# Side-chain replacements in a nanobody against a cyanobacterial antitoxin

The target was a protein from Cyanophyceae annotated as an addiction module antitoxin, or possibly one domain of it. The binder was a nanobody, numbered here sequentially along its chain. All structures and outcomes below are model predictions, untested by experiment.

Target sequence: MVEIRFTEPFRKRIKKLAKRYRSIQKDIAPIIKQLQEGILIGEQITDIKATVFKVRAKNSDIPSGKSGGYRLIYQVISPTLILLLVIYAKSDQITISSTEIKRLIQETFNQ

Starting nanobody: QVQLVESGGGLVQAGGSLRLSCAASGSTSSINSMGWYRQAPGKQRDFLAVILSSGRALYADSVKGRFTISRDNAKNTAYLQMNSLKVEDTAVYYCAADTIPDLLREYWGQGTQVTVSS

The predicted pose of the binder on its target:
Amino acid sequence: MVEIRFTEPFRKRIKKLAKRYRSIQKDIAPIIKQLQEGILIGEQITDIKATVFKVRAKNSDIPSGKSGGYRLIYQVISPTLILLLVIYAKSDQITISSTEIKRLIQETFNQ
Amino acid sequence: QVQLVESGGGLVQAGGSLRLSCAASGSTSSINSMGWYRQAPGKQRDFLAVILSSGRALYADSVKGRFTISRDNAKNTAYLQMNSLKVEDTAVYYCAADTIPDLLREYWGQGTQVTVSS
């Protein structure tokens, strides 16, 4: 089993999204379960030295046929530890920069 | 539901040591992590350390080397050993826990005051 740490930036964002999207916990739960099983889903972000992935999750609260959903960014610290760095809805935010991801990594550890 | 109770705070001279305790009760098998935070008057709350169910610990750079988080699973208790205390460590110290699979809920203790005098 891989341990999951929910970082404070991640918690702040998912709580904010939950106010608009009531099904977010149900939509994200399968992602968390796969990560706990050691399945590194999504695509690696290769322009960052740290081992970071971006994964897409459906958003059950948006109309059928609308592209989007959630984007979840996570860092693999070790074979047994993953940090959830940030989540955003594609409808609210087109993308997240490598600079912002690097900043979140530093804020999680180097405060 | 999880309840957290901190203890071990108090007055200590600079250079001294304290050990804080955080006892968890209730649905403790669902706890994913336990952590320590502090808040000084007029400042925002700072992350200090977190310990996972495996015993793996992570530290903020500001306390690495001086503070040690540990866990006694039999007692459902996390500890923060604070060494080489400075006046700047004066704050209310809070224990926190999160659970899986509930992504939206976290639990906090009432806080314990630590005062470091010169």

The site spanned strands and helices. The nanobody's CDR2 lay against the target's strand residues E3, R5 and L81, near loop residue T80. CDR3 reached the target's strand residue F6 and a helical surface combining nonpolar I14, A18, I28 and I32 with polar Q25 and positively charged R11 and K15. Each variant was made from the current lead, initially the starting nanobody, and compared with it.

## L104→Y

L104→Y: a worse binder, by prediction. In CDR3, leucine had rested against the target's I14 and A18. The tyrosine variant could not be placed confidently, so its contacts are unknown, but a rigid ring may have been too bulky for this patch.

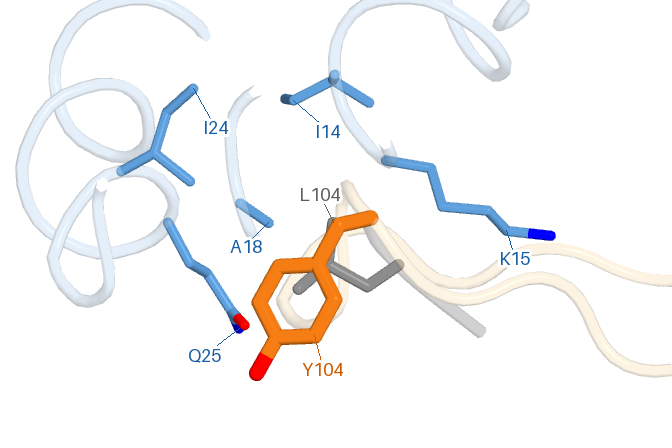
L104→Y near target I14 and A18, with the old side chain gray, the new one orange and target residues blue. The close-ups each come from a single predicted structure, whose polar contacts are dashed; the description keeps to bonds found in a majority of the models.

## L104→E

The binder bearing L104→E was predicted to stick less well than the current lead, and gave no reliable pose. Although the target's K15 offered a positive charge nearby, glutamate probably could not replace leucine's nonpolar contact with target I14 and A18.

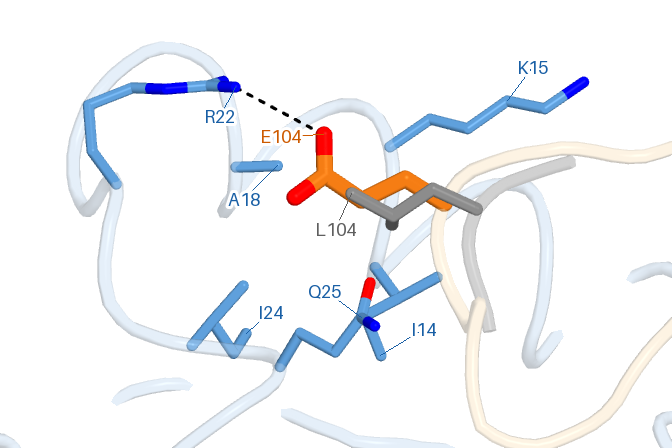
L104→E near target I14, K15 and A18.

## L52→K and D98→A

The L52→K, D98→A form was predicted to grip far less tightly. L52 in CDR2 had leaned on the target's E3 and L81, while D98 in CDR3 had formed a salt bridge with target R11. No dependable complex emerged, and either the added charge or the removed one could have been responsible.

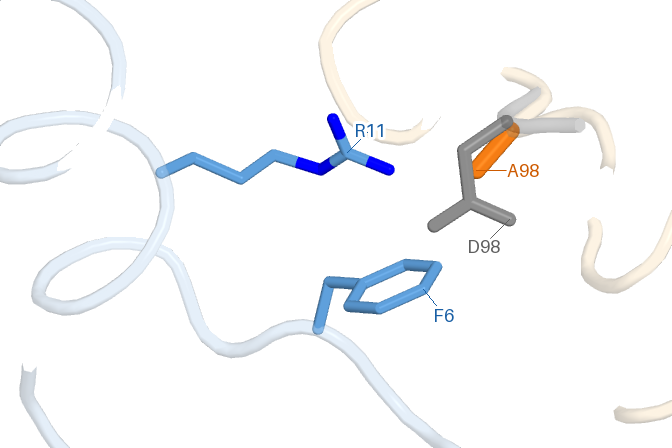
D98→A near target F6 and R11, overlaid on the earlier pose.

## L104→Q and R105→M

With L104→Q and R105→M, the binder appeared in the model to bind far less tightly, with its position unresolved. Glutamine put a polar group where leucine had met target I14 and A18, and methionine replaced a CDR3 arginine that only grazed target R11. Their effects could not be separated.

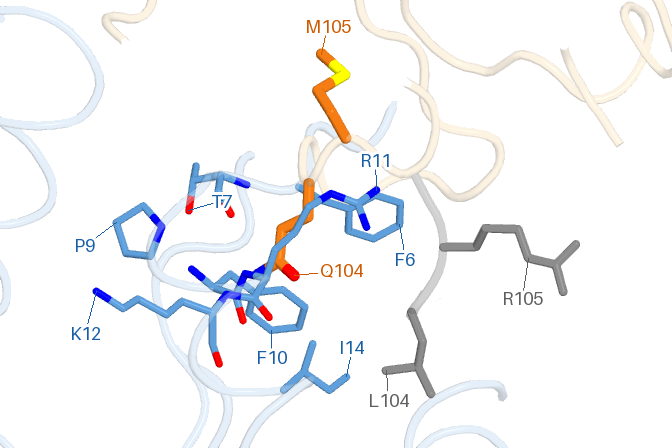
L104→Q and R105→M near target R11 and I14, overlaid on the earlier pose.

## D98→T

D98→T: a much worse predicted binder, with no trustworthy pose. Neutral threonine cannot reproduce aspartate's salt bridge to the target's R11. Because this replacement came alone, it showed that position 98 mattered, plausibly through that charge pair.

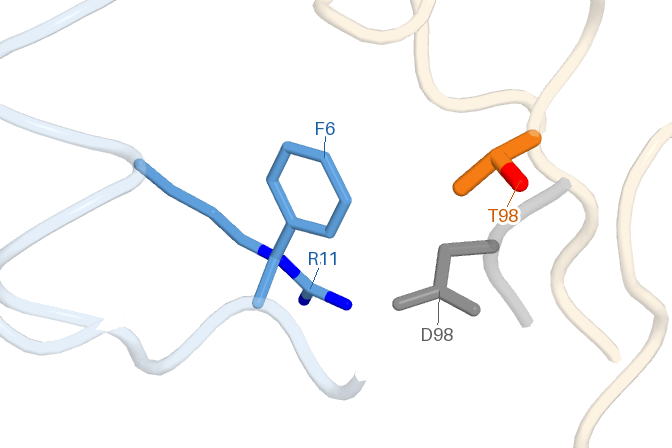
D98→T near target F6 and R11.

## S54→R and I100→V

The binder bearing S54→R and I100→V was expected to hold the target less well than the current lead. S54 in CDR2 had hydrogen-bonded to target E3 through both backbone and side chain, and I100 in CDR3 had touched target F6 and Q36. Arginine may have crowded the former spot or valine underfilled the latter, but the pose was too uncertain to tell.

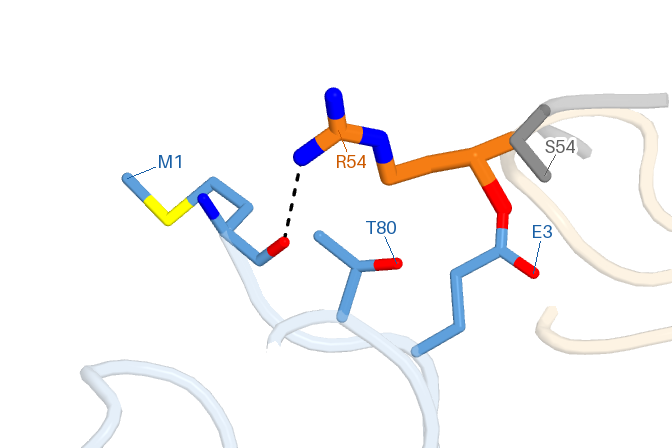
S54→R near target M1, E3 and T80.

## L103→E

The L103→E form had a far weaker predicted grip and could not be positioned reliably. This CDR3 leucine had nestled among the target's F6, I14, Q25, I28 and I32. Burying a charge in such a largely nonpolar pocket would be costly, since glutamate must shed its surrounding water.

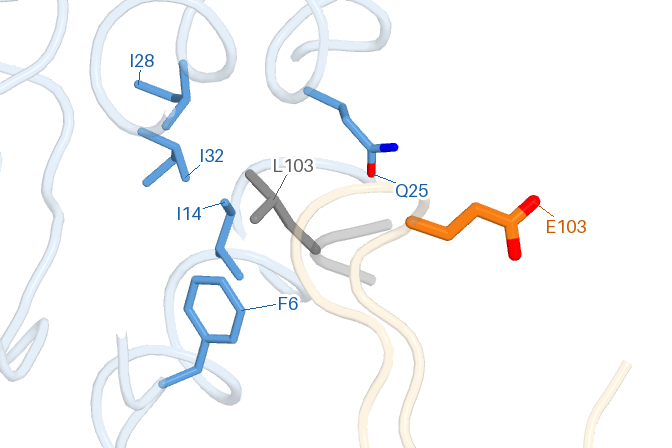
L103→E among target F6, I14, I28 and I32, overlaid on the earlier pose.

## P101→R and D102→G

With P101→R and D102→G, modelled binding weakened and the pose became uncertain. Both original CDR3 residues had only brushed the target's Q25, so lost contacts explained little. Removing a rigid proline while adding a flexible glycine may have loosened the loop.

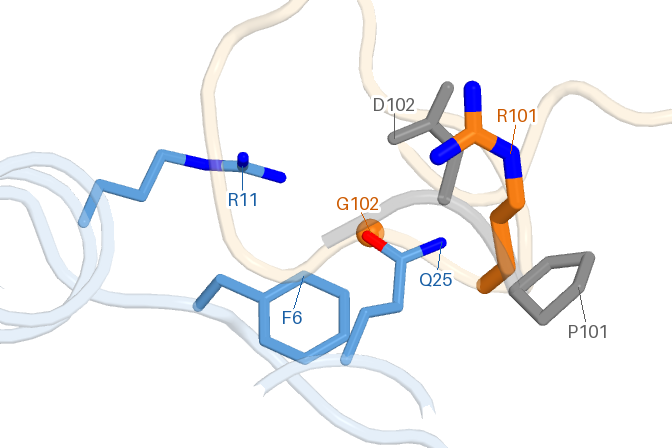
P101→R and D102→G near target Q25, overlaid on the earlier pose.

## P101→L and L103→G

P101→L with L103→G: a poorer binder in the prediction, without a settled pose. Glycine left no side chain to fill the pocket around the target's F6, I14 and I28. That is a plausible cause, although losing the proline beside target Q25 may also have contributed.

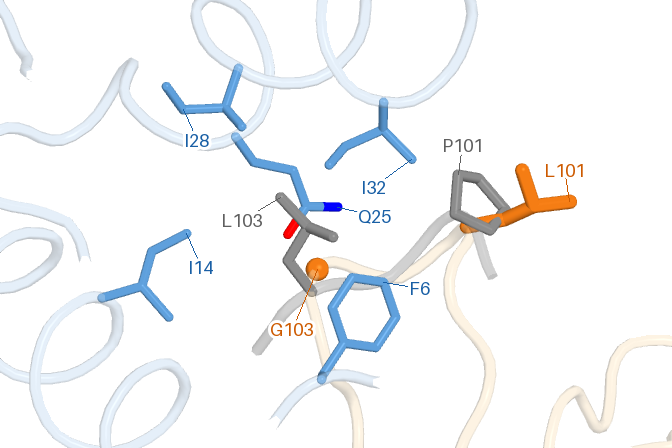
P101→L and L103→G near target F6, Q25 and I28, overlaid on the earlier pose.

## S53→N

The binder bearing S53→N was predicted to stick far better, and it became the current lead. In CDR2, serine had hydrogen-bonded to target E3 through backbone and side chain, whereas asparagine kept only the backbone bond.

Elsewhere, the binder's framework residue Y37 gained a hydrogen bond to target R11, while R11 lost its close packing with binder D98 and its bond to the backbone of binder L103. These contacts do not readily explain so large a gain.

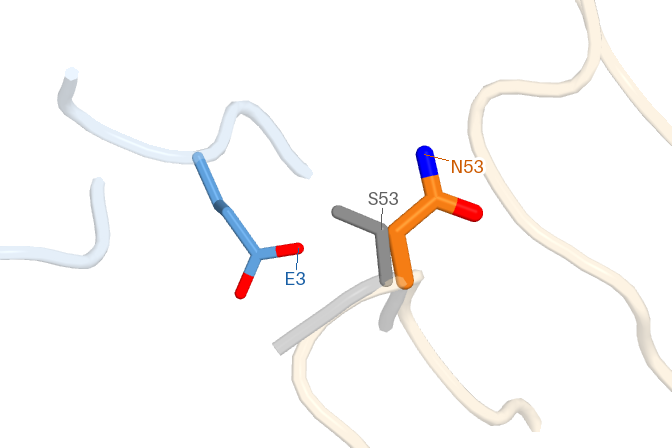
S53→N beside target E3.

## V50→I

The V50→I form was computed to grip far less tightly. Both side chains at this CDR2 position lay against the target's R5. Binder L104 gained contact with target Q25, among other additions, but binder Y37 lost its bond to target R11 and binder I100 left target Q36. The extra methyl group may have nudged the interface out of its preferred fit.

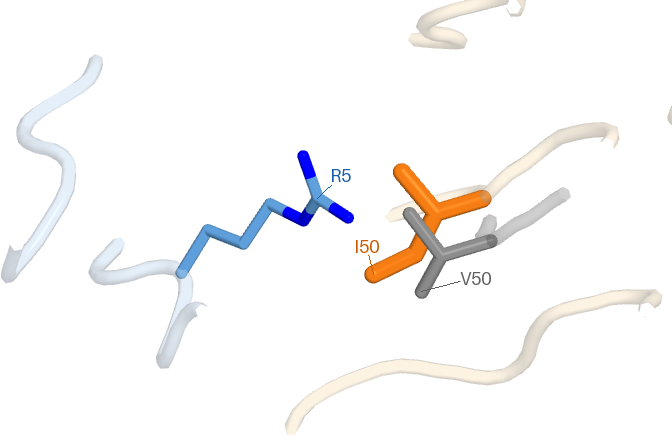
V50→I beside target R5.

## I100→Q

With I100→Q, predicted binding was much weaker and no convincing complex formed. In the current lead, isoleucine touched the target's F6, I32 and Q36. A polar amide was probably a poor partner for the nonpolar F6 and I32.

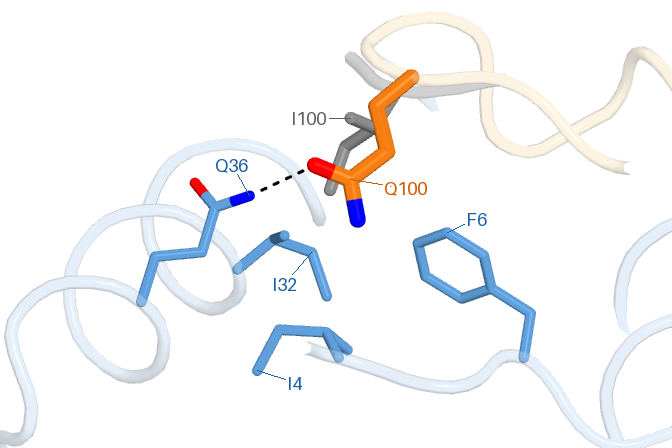
I100→Q near target F6, I32 and Q36.

## R56→H

R56→H: a better predicted binder, carried forward alongside N53. In the current lead, this CDR2 arginine had only rested against target L81. Histidine kept that contact, settled against target T80 and hydrogen-bonded to both E3 and T80, suggesting that a shorter polar side chain fitted better.

The binder's N32 also gained contact with target F6, and its L52 with target I4 and R5. In CDR3, I100 lost target Q36 and L103 lost target I32.

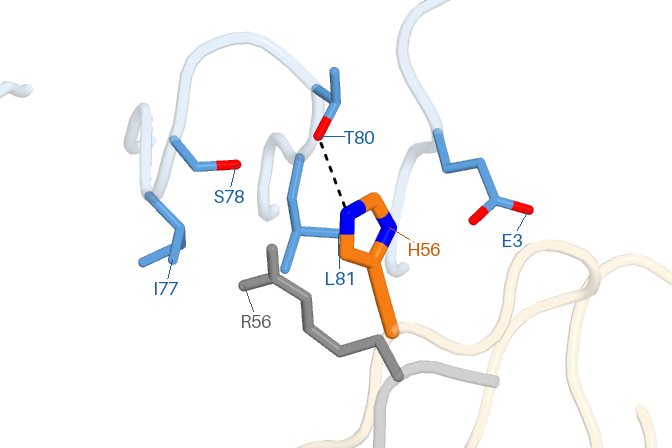
R56→H near target E3, T80 and L81.

## D102→S

The binder bearing D102→S was expected to stick far less well than the current lead, and its placement was unreliable. By this stage, D102 was hydrogen-bonding to the target's Q25. Serine may have been too short to reach that partner or to support the loop's shape.

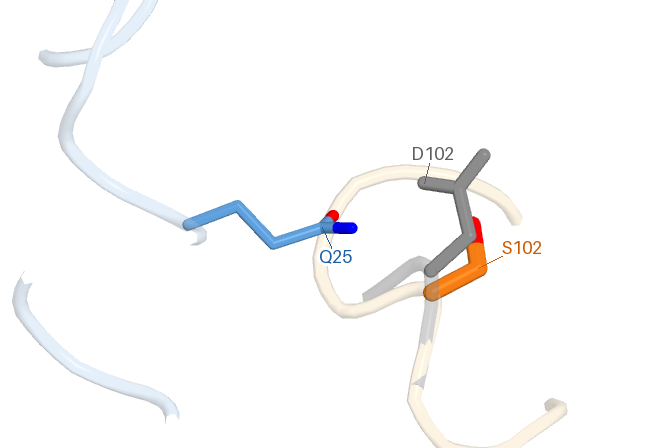
D102→S beside target Q25.

## L52→F and D98→E

The L52→F, D98→E form had a much looser modelled grip and no credible pose. Binder L52 had fitted against target E3, I4, R5 and L81, where phenylalanine may have been too large. Glutamate preserved the charge of binder D98 but could have misaligned its salt bridge to target R11. Neither replacement was tried alone.

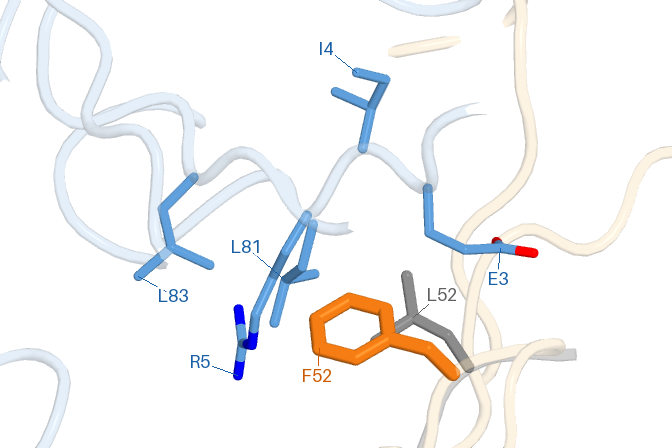
L52→F near target E3, I4, R5 and L81.

## H56→N and D102→N

With H56→N and D102→N, the binder appeared in the model to bind more tightly, and it became the current lead with N53 retained. Binder N56 kept histidine's hydrogen bonds to target E3 and T80 and its contact with L81, while trading packing against T80 for a bond to that residue's backbone.

Binder N102 preserved the hydrogen bond to target Q25, suggesting that a negative charge was unnecessary there. Binder Y37 also gained a bond to target R5. Neither replacement could be credited individually.

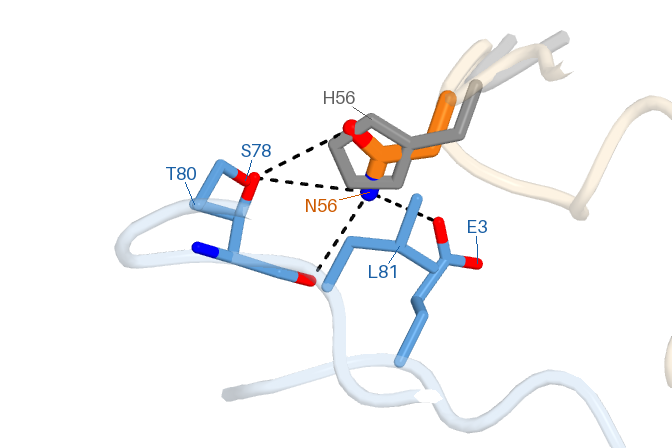
H56→N near target E3, T80 and L81.

## S33→Y and L104→E

S33→Y with L104→E: a far worse binder by computation, with an undetermined pose. S33 in CDR1 had made only glancing contact with target R5, whereas L104 now met target I14, K15, A18 and Q25. Glutamate had already fared poorly at 104, though the bulky tyrosine may have added to the loss.

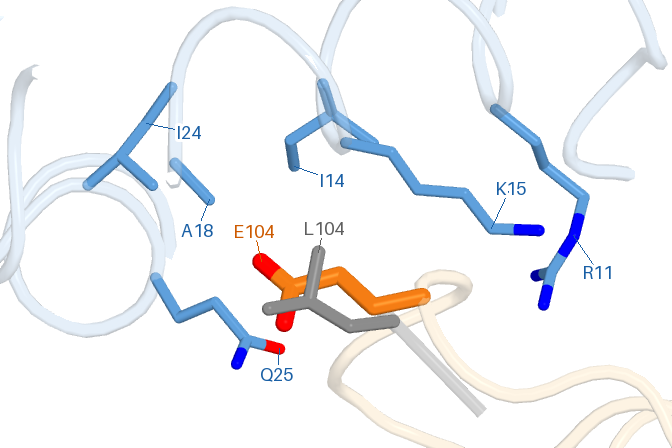
L104→E near target I14, K15, A18 and Q25, overlaid on the earlier pose.

## N32→F and L104→Y

The binder bearing N32→F and L104→Y was predicted to stick far less well than the current lead, and could not be placed with confidence. N32 in CDR1 had touched target F6 and hydrogen-bonded to the backbone of target I4, a bond that phenylalanine's side chain cannot make. Tyrosine again replaced the leucine against target I14 and A18, so both changes were suspect.

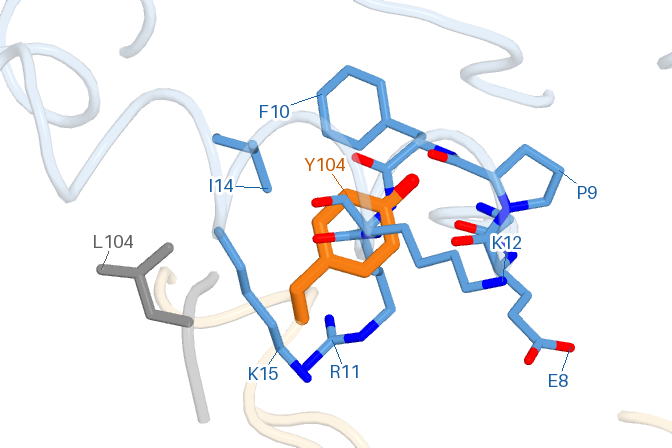
L104→Y near target I14 and K15, overlaid on the earlier pose.

## What the predictions favor for this target

The best design overall carried S53→N, R56→N (by way of histidine) and D102→N. It had a confidently modelled interface and was predicted to bind far better than the starting nanobody.

Final nanobody: QVQLVESGGGLVQAGGSLRLSCAASGSTSSINSMGWYRQAPGKQRDFLAVILNSGNALYADSVKGRFTISRDNAKNTAYLQMNSLKVEDTAVYYCAADTIPNLLREYWGQGTQVTVSS

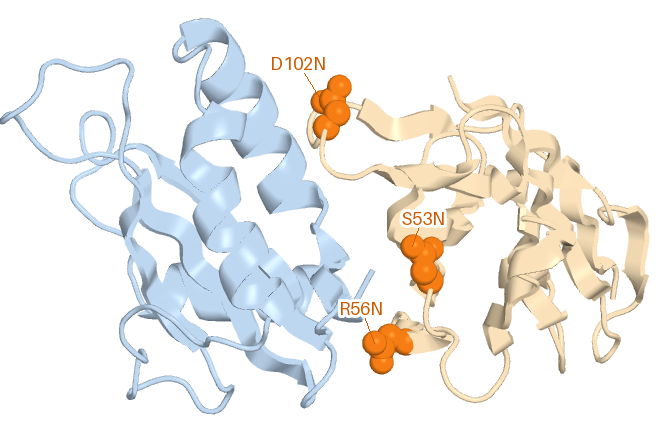
The final complex, with the target pale blue, the binder pale orange and side chains that differ from the start as orange spheres.

Along the target's strands, the predictions favored compact polar side chains on the binder: asparagine at 53, and histidine or asparagine at 56 to reach target E3 and T80. Binder N32 and S54 supplied further hydrogen bonds, with V50 and L52 providing close packing. Binder L58 and D61 extended the interface to target F109.

In CDR3, they favored aliphatic I100, L103 and L104 against the nonpolar surface of target F6, I14, A18 and I28. Around that core, binder D98 and E106 formed salt bridges with target R11, E106 also paired with K15, and aspartate or asparagine at 102 bonded to target Q25.

The models argued against polar or charged replacements at binder positions 100, 103 and 104, tyrosine at 104, threonine at 98, serine at 102 and even the small step up to isoleucine at 50.